Designing a minibinder for a Luteimicrobium CdiI immunity protein

How does a helical binder grip a surface that mixes acidic and other polar side chains with patches of exposed carbon? Polar groups need partners to replace the water they give up, while nonpolar patches need a close fit. That is the problem posed by this site on a CdiI immunity protein domain-containing protein from Luteimicrobium.

Target: METLLYLAETYFHQDWDLNAPTPVGVLEEFSRSETAETVASLRSDVEAILAGDLTEDQLRNLWLRQGRSDWDPTRHGWATFRDWFDSILRALP

Starting binder, 84 residues: SDLEEKLRRLIRLFREKKRRFKETKKRIKRLERRIRNSPGGDDDDDERDIRVAEFFKNVLKKLYRQIIKLERKIEKVKKKIKKQ

Here is the predicted structure of the unmutated complex.
């Protein structure tokens, strides 16, 4: 989960929109700016999460508490955190 | 007036960007303290904190540029109001 937590703490901080005008655009910037190894690590982290049985409360804690993100996807058009994690996987090359 | 309303919006945005700059600077300082105070000197925790700190240093640069641009816009609008 190391790379997911890095993404949450950095790219999705209070000023996340400095990198791109949309959250999906931020994910695309991550893919361009980070090494291929880091991008693959993020994909592996998200795949493991989506394959598991974590509750919405657990996914929320993973992103907001463990990842310390300042950006809550469920306030910005994603119905659930699982939907957000699905979007991350789809945005990765 | 339209100019006075514009000035109020610019000043509000300027203050918000300065607050975010100050908050980001504090986050970097906290990270740097944690790296400096780490007893093991290794490793995964320090390397992550270093990467996070470097990311936020770039955020500071971006915020600083926006603050400078806002300051210039505010000065221009103030001059226009005085010329009315």
């Amino acid at each position: 989960m190391e790379t997911l937590l890095y993404l949450a703490e950095t790219y999705f901080h209070q000023d996340w929109d400095l990198n791109a005008p949309t959250p999906v655009g931020v994910l695309e910037e991550f893919s361009r700016s980070e090494t291929a190894e880091t991008v693959a690590s993020l994909r592996s982290d998200v795949e493991a999460i989506l394959a598991g049985d974590l509750t919405e409360d657990q996914l929320r804690n993973l992103w907001l508490r463990q990842g310390r993100s300042d950006w809550d996807p469920t306030r910005h058009g994603w119905a659930t955190f699982r939907d957000w994690f699905d979007s991350i996987l789809r945005a990765l090359p | 007036s339209d100019l006075e309303e514009k000035l109020r919006r610019l000043i509000r945005l300027f203050r918000e960007k300065k607050r975010r700059f100050k908050e980001t600077k504090k986050r970097i300082k906290r990270l740097e303290r944690r790296i400096r105070n780490s007893p093991g000197g290794d490793d995964d925790d320090d390397e992550r904190d270093i990467r996070v700190a470097e990311f936020f240093k770039n955020v500071l640069k971006k915020l600083y540029r926006q603050i400078i641009k806002l300051e210039r816009k505010i000065e221009k609008v103030k001059k226009k109001i005085k010329k009315q």

All structures and outcomes here are computed predictions about the interface, not measurements. Each mutant is made from the current lead, initially the starting binder, and compared with it. Changes are always in the binder.

1. Q: Do D44R, V52L and N58R together help or harm predicted binding? A: They harm it greatly and are dropped. All lie in helix 2, where D44 grazes target E2, V52 rests against target Y6, E9 and T10, and N58 has no steady partner. The mutant cannot be placed reliably on the target. Leucine may fit poorly in the valine's space, but no one change can be blamed.

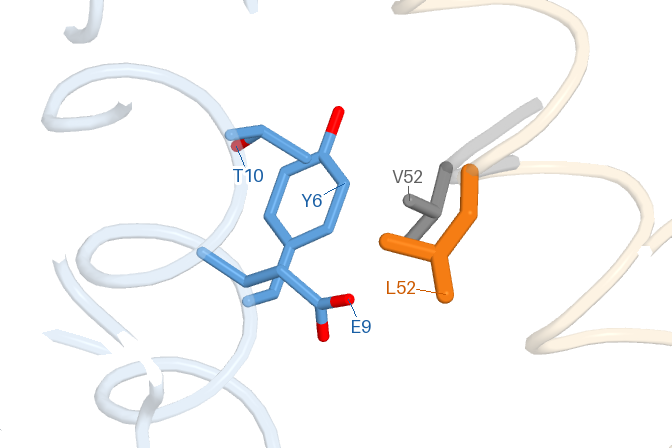
V52L beside target Y6, E9 and T10, with the old side chain gray, the new one orange and target residues blue. Each close-up shows one of several predicted models, with close polar atoms joined by dashes; the text counts only contacts that most of the models share.

2. Q: Would you keep or drop the mutant with R48F and N58R? A: Drop it; modelled binding suffers badly. R48, in helix 2, forms a salt bridge with target E2 that phenylalanine cannot make, while N58 has no lasting contact to lose. No dependable complex emerges to show what either replacement does.

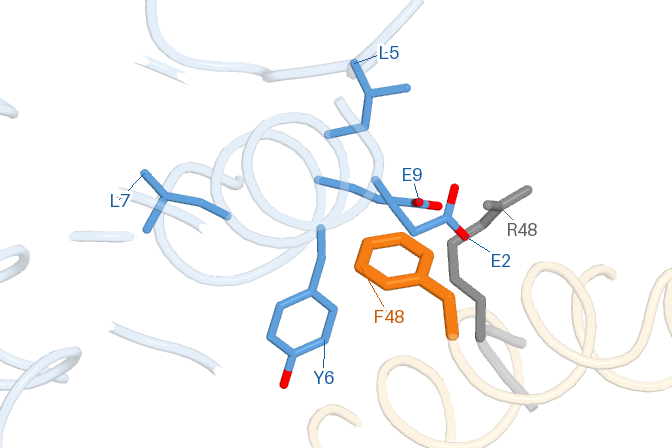
R48F overlaid on the earlier design's pose, near target E2, L5, Y6, L7 and E9.

3. Q: Is G40P a gain or a loss for predicted binding? A: Seemingly neither, so the current lead stays. Proline restricts the backbone far more than glycine, but neither makes steady contact with the target from this loop, which may explain the indifference.

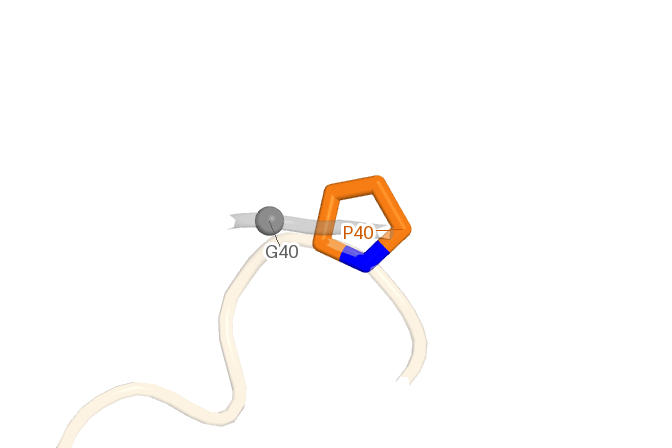
G40P, with no target residue near enough to draw.

4. Q: Can R48F alone be regarded as beneficial? A: No, it is predicted to be highly detrimental and is dropped. A neutral ring replaces the charge paired with target E2, and the binder's placement becomes uncertain. The starting design may depend on that salt bridge.

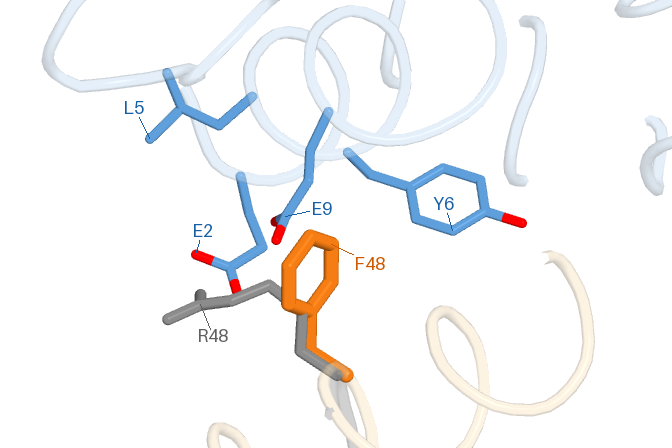
R48F laid onto the earlier design's pose, beside target E2, L5, Y6 and E9.

5. Q: If V59I and Q66K were adopted, would they be worth keeping? A: Yes, predicted binding improves, and this mutant becomes the current lead. In helix 2, V59 lies against target H13; isoleucine, one carbon larger, keeps that contact and also reaches target L18. Q66 only brushes L18, and K66 has no steady partner. The added nonpolar contact is a plausible cause, though the two changes are not separated.

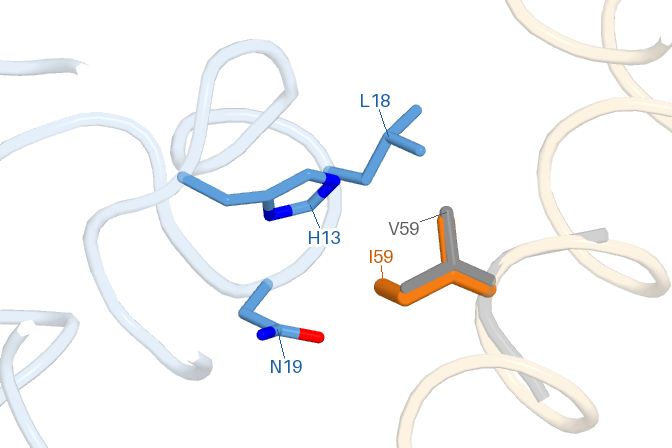
V59I with target H13, L18 and N19.

6. Q: What happens to predicted affinity with R20Q, F56L and K62R? A: It falls sharply, and the current lead stands. R20, in helix 1, hydrogen-bonds to target Q14 and pairs with the charge of target D15. In helix 2, F56 covers target T10 and H13, while K62 lies along target L18 and hydrogen-bonds to target N19. The changes remove a charge, remove a ring and reshape a basic tip at once, leaving no trustworthy complex to interpret.

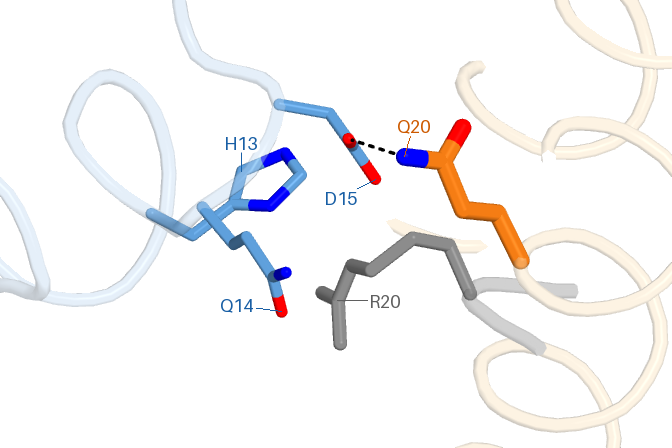
R20Q with target H13, Q14 and D15.

7. Q: Plainly, do K17E, R48K and F55P help or harm? A: They severely harm modelled binding and are discarded. K17, in helix 1, makes a salt bridge with target D15; R48 by now only skims target E2 and L5; F55 leans on target T10 and Y11. The mutant finds no clear position. Glutamate could repel D15 and proline could distort helix 2, but neither effect is isolated.

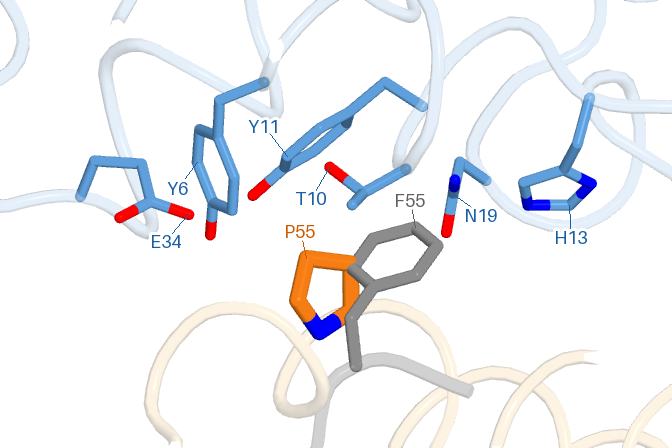
F55P with target Y6, T10, Y11, H13, N19 and E34.

8. Q: Would you keep or drop R20H, R48F and F55G? A: Keep them; predicted binding improves, making this the current lead. H20 gives up arginine's salt bridge but hydrogen-bonds to both target Q14 and D15. F48 settles against target E2, L5 and Y6, while G55 loses the ring's contacts and just grazes target T10. Elsewhere, binder E23 gains a hydrogen bond to target Q14, binder F56 reaches target E9, and binder I59 meets T10. R48F, so damaging alone in the starting design, apparently depends on context: here there is no E2 salt bridge left to lose, and other side chains differ. The credit belongs to the set.

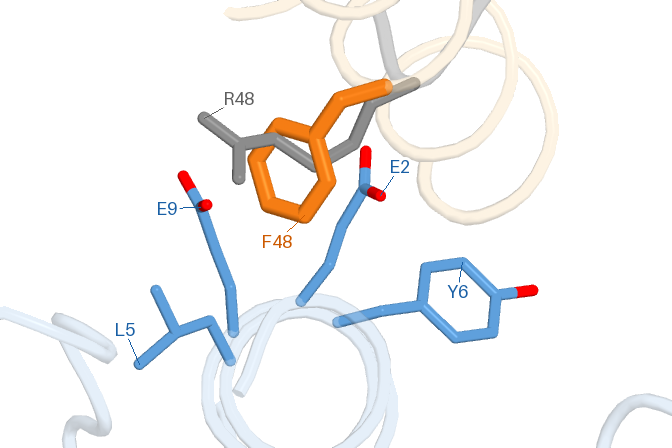
R48F with target E2, L5, Y6 and E9.

9. Q: In your view, is K62F a gain or a loss? A: Seemingly a large loss in predicted binding, so lysine stays. Its carbon chain contacts target L18 while it donates a hydrogen bond to target N19. Phenylalanine could offer only the nonpolar contact, which may be why no convincing complex forms.

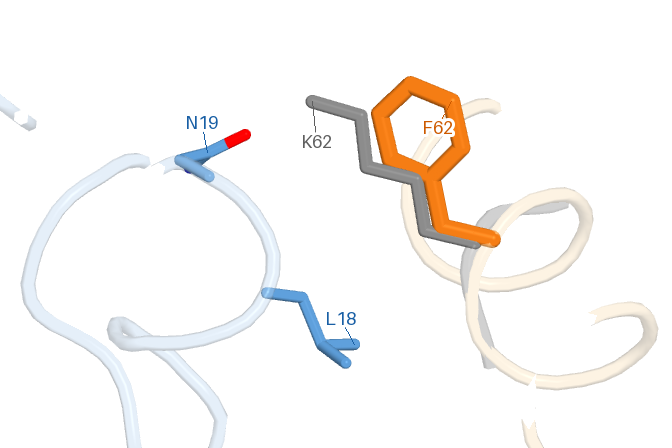
K62F superimposed on the earlier design's pose, near target L18 and N19.

10. Q: Can R34I with F56G be regarded as beneficial? A: No, the pair is computed to be very detrimental and is rejected. Binder R34, in helix 1, sits near the like charge of target R68, and F56 presses on target E9 and T10. The mutant's position is unresolved. Any relief from repulsion may be outweighed by glycine, which leaves position 56 without a side chain and tends to loosen helices.

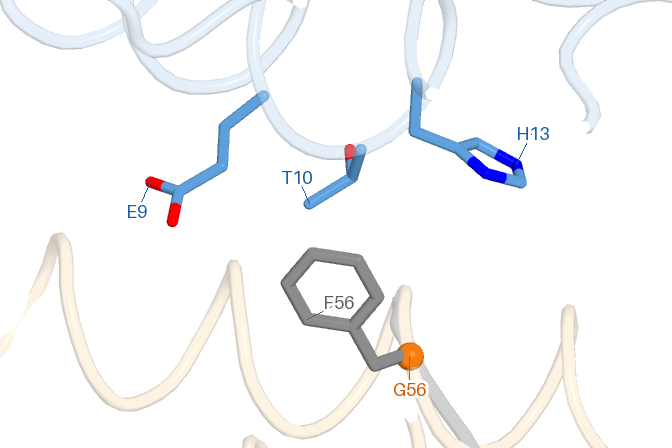
F56G overlaid on the earlier design's pose, with target E9, T10 and H13.

11. Q: Would E23M be worth keeping? A: No, expected binding declines steeply. E23, in helix 1, accepts a hydrogen bond from target Q14. Methionine is a poor substitute for that carboxylate, and the missing polar link may explain why the binder no longer docks reliably.

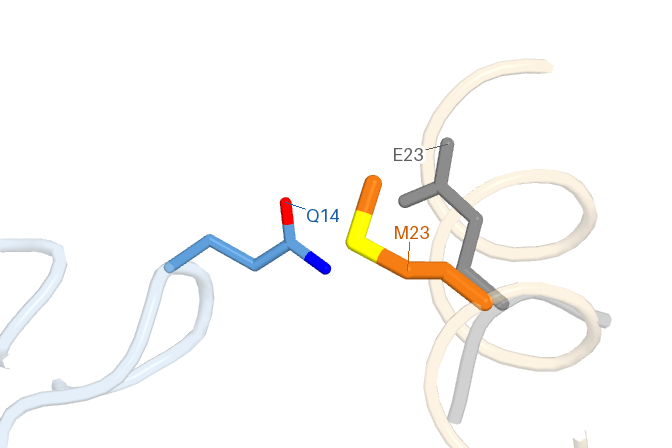
E23M with target Q14.

12. Q: How does predicted affinity respond to V52L, F56W and L63V? A: It falls a long way, and none is retained. V52 and F56 both touch target E9 and T10, while L63, further along helix 2, meets target D15 and L18. Enlarging two neighbours might crowd the interface while valine falls short, but there is no reliable structure to confirm this.

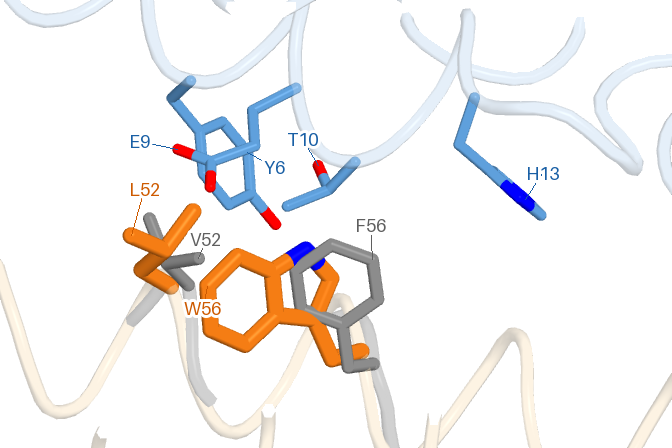
F56W and V52L laid onto the earlier design's pose, beside target Y6, E9, T10 and H13.

13. Q: Does K17R help or harm predicted binding? A: It harms it greatly, and lysine is kept. K17 forms a salt bridge with target D15. Arginine preserves the charge, yet the mutant has no well-defined placement. The contacts do not explain this, although charge alone seems insufficient.

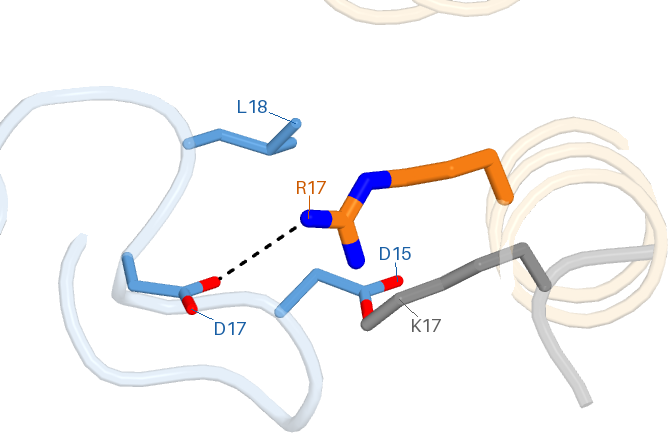
K17R with target D15, D17 and L18.

14. Q: Should R51V with K62S be kept or dropped? A: Dropped; computed binding suffers heavily. R51, in helix 2, lies against target Y6 and forms a salt bridge with target E34, while K62 spans target L18 and N19. Short, uncharged replacements probably cannot reach these partners, though the resulting complex is too uncertain to tell.

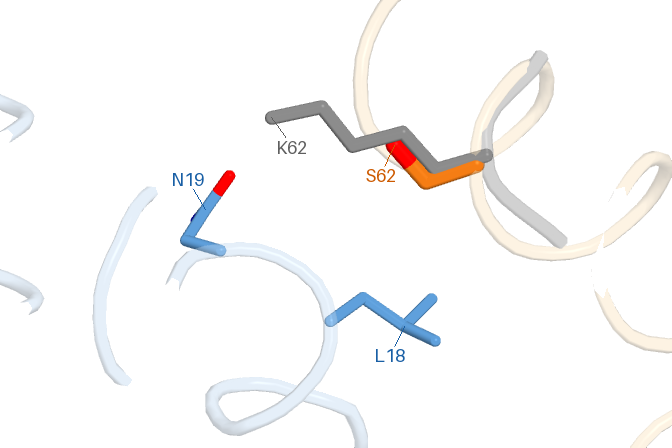
K62S superimposed on the earlier design's pose, with target L18 and N19.

15. Q: Are R51K and L63E a gain or a loss? A: Seemingly a major loss in modelled binding, so both are set aside. Lysine retains the charge facing target E34 but lacks arginine's flat tip beside target Y6. L63E puts an acid where leucine touches target D15 and L18, inviting repulsion. With no settled arrangement for the mutant, either could be responsible.

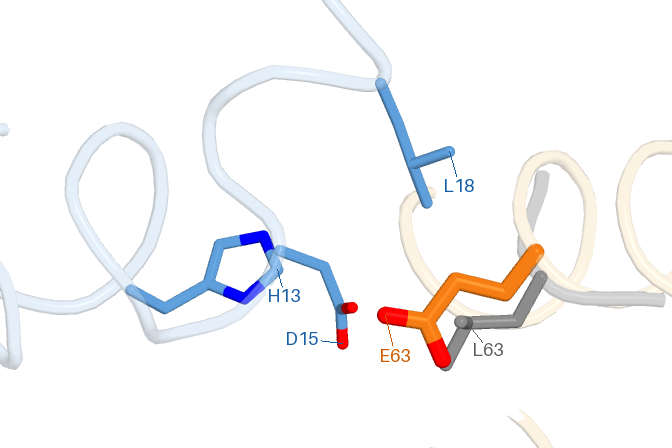
L63E overlaid on the earlier design's pose, near target H13, D15 and L18.

16. Q: Can F56N be regarded as beneficial? A: Yes, predicted binding is far better, and this mutant becomes the current lead. Where phenylalanine merely rests on target E9 and T10, asparagine hydrogen-bonds to E9. An amide plausibly suits that carboxylate better than a nonpolar ring does. Binder K17, H20 and R27 gain close contact with target D15, H13 and R68 respectively, while binder F48, V52 and K62 lose it with target Y6, T10 and L18. One change thus shifts contacts along both helices.

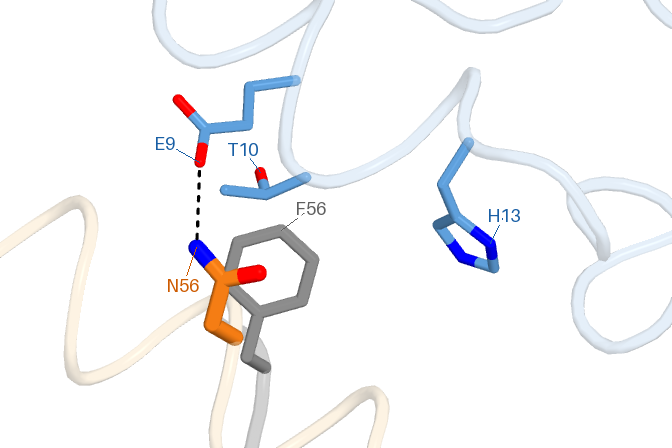
F56N with target E9, T10 and H13.

17. Q: If G55N were adopted, would it be worth keeping? A: No, predicted binding declines drastically. G55 scarcely meets target T10, and with asparagine the binder cannot be positioned with confidence. The present interface may leave little room here, but earlier designs accommodate phenylalanine, so size alone is no general explanation.

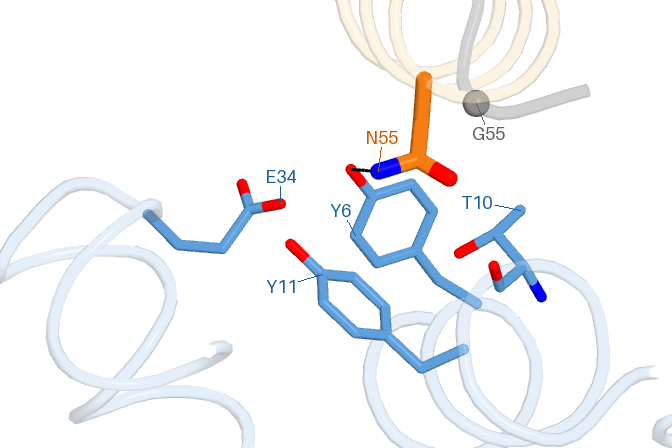
G55N with target Y6, T10, Y11 and E34.

18. Q: What do H20N, F48Y and V52F do to predicted affinity? A: It falls substantially, and the current lead remains. N20 hydrogen-bonds to target Q14 and D15 but loses histidine's contact with target H13. Y48 keeps target E2 and loses L5, while F52 spreads from target E9 onto L5 and Y6. Binder R27 loses its salt bridge with E9, though it also leaves the like charge of target R68. Binder K17 no longer nestles against D15, and binder E16 comes close to that acid. Poorer charge pairing may outweigh the new ring's contacts, but no single change can be held responsible.

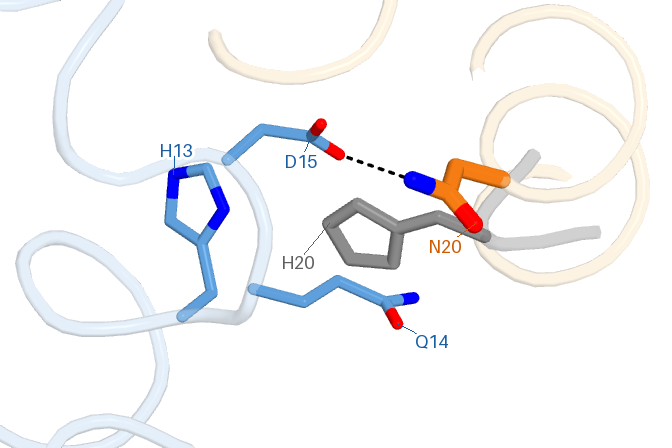
H20N with target H13, Q14 and D15.

The best design overall is mutant 16, which carries R20H, R48F, F55G, F56N, V59I and Q66K. It is predicted to bind far better than the start, with a confidently modelled interface.

Final binder: SDLEEKLRRLIRLFREKKRHFKETKKRIKRLERRIRNSPGGDDDDDEFDIRVAEGNKNILKKLYRKIIKLERKIEKVKKKIKKQ

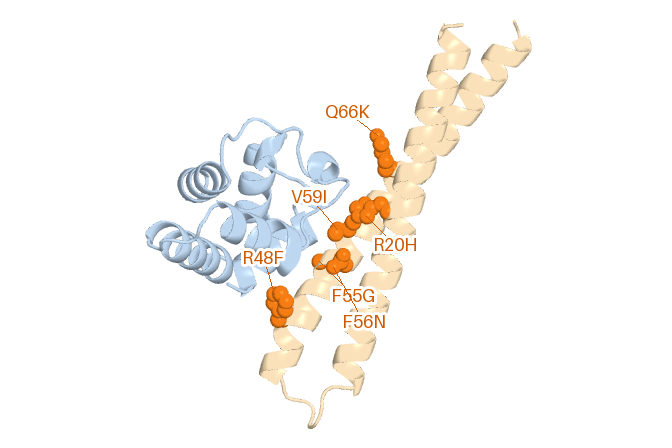
The whole final complex, with the target pale blue, the binder pale orange and side chains that differ from the start as orange spheres.

What does this target want from a binder? On helix 1, the predictions favor specific polar partners: K17 for target D15, H20 across target H13, Q14 and D15, E23 for Q14, and R27 for target E9.

On helix 2, they favor nonpolar side chains interspersed with hydrogen bond donors. Binder F48 covers target E2 and L5, V52 meets target E9, I59 meets target T10 and H13, and L63 and the chain of K66 lie against target L18. Binder R51 rests on target Y6 and hydrogen-bonds to target T38, while K62 bonds to target N19. The clearest single gain is a small amide at binder position 56, facing E9. H20, F48 and G55 are supported only as a set, as are I59 and K66.

The predictions disfavor nonpolar replacements for binder E23 and K62, arginine at 17, asparagine at 55, and F48 alone in the starting design. Larger residues at 52, proline at 55 and acids near target D15 also look best avoided, although that evidence comes only from combined changes.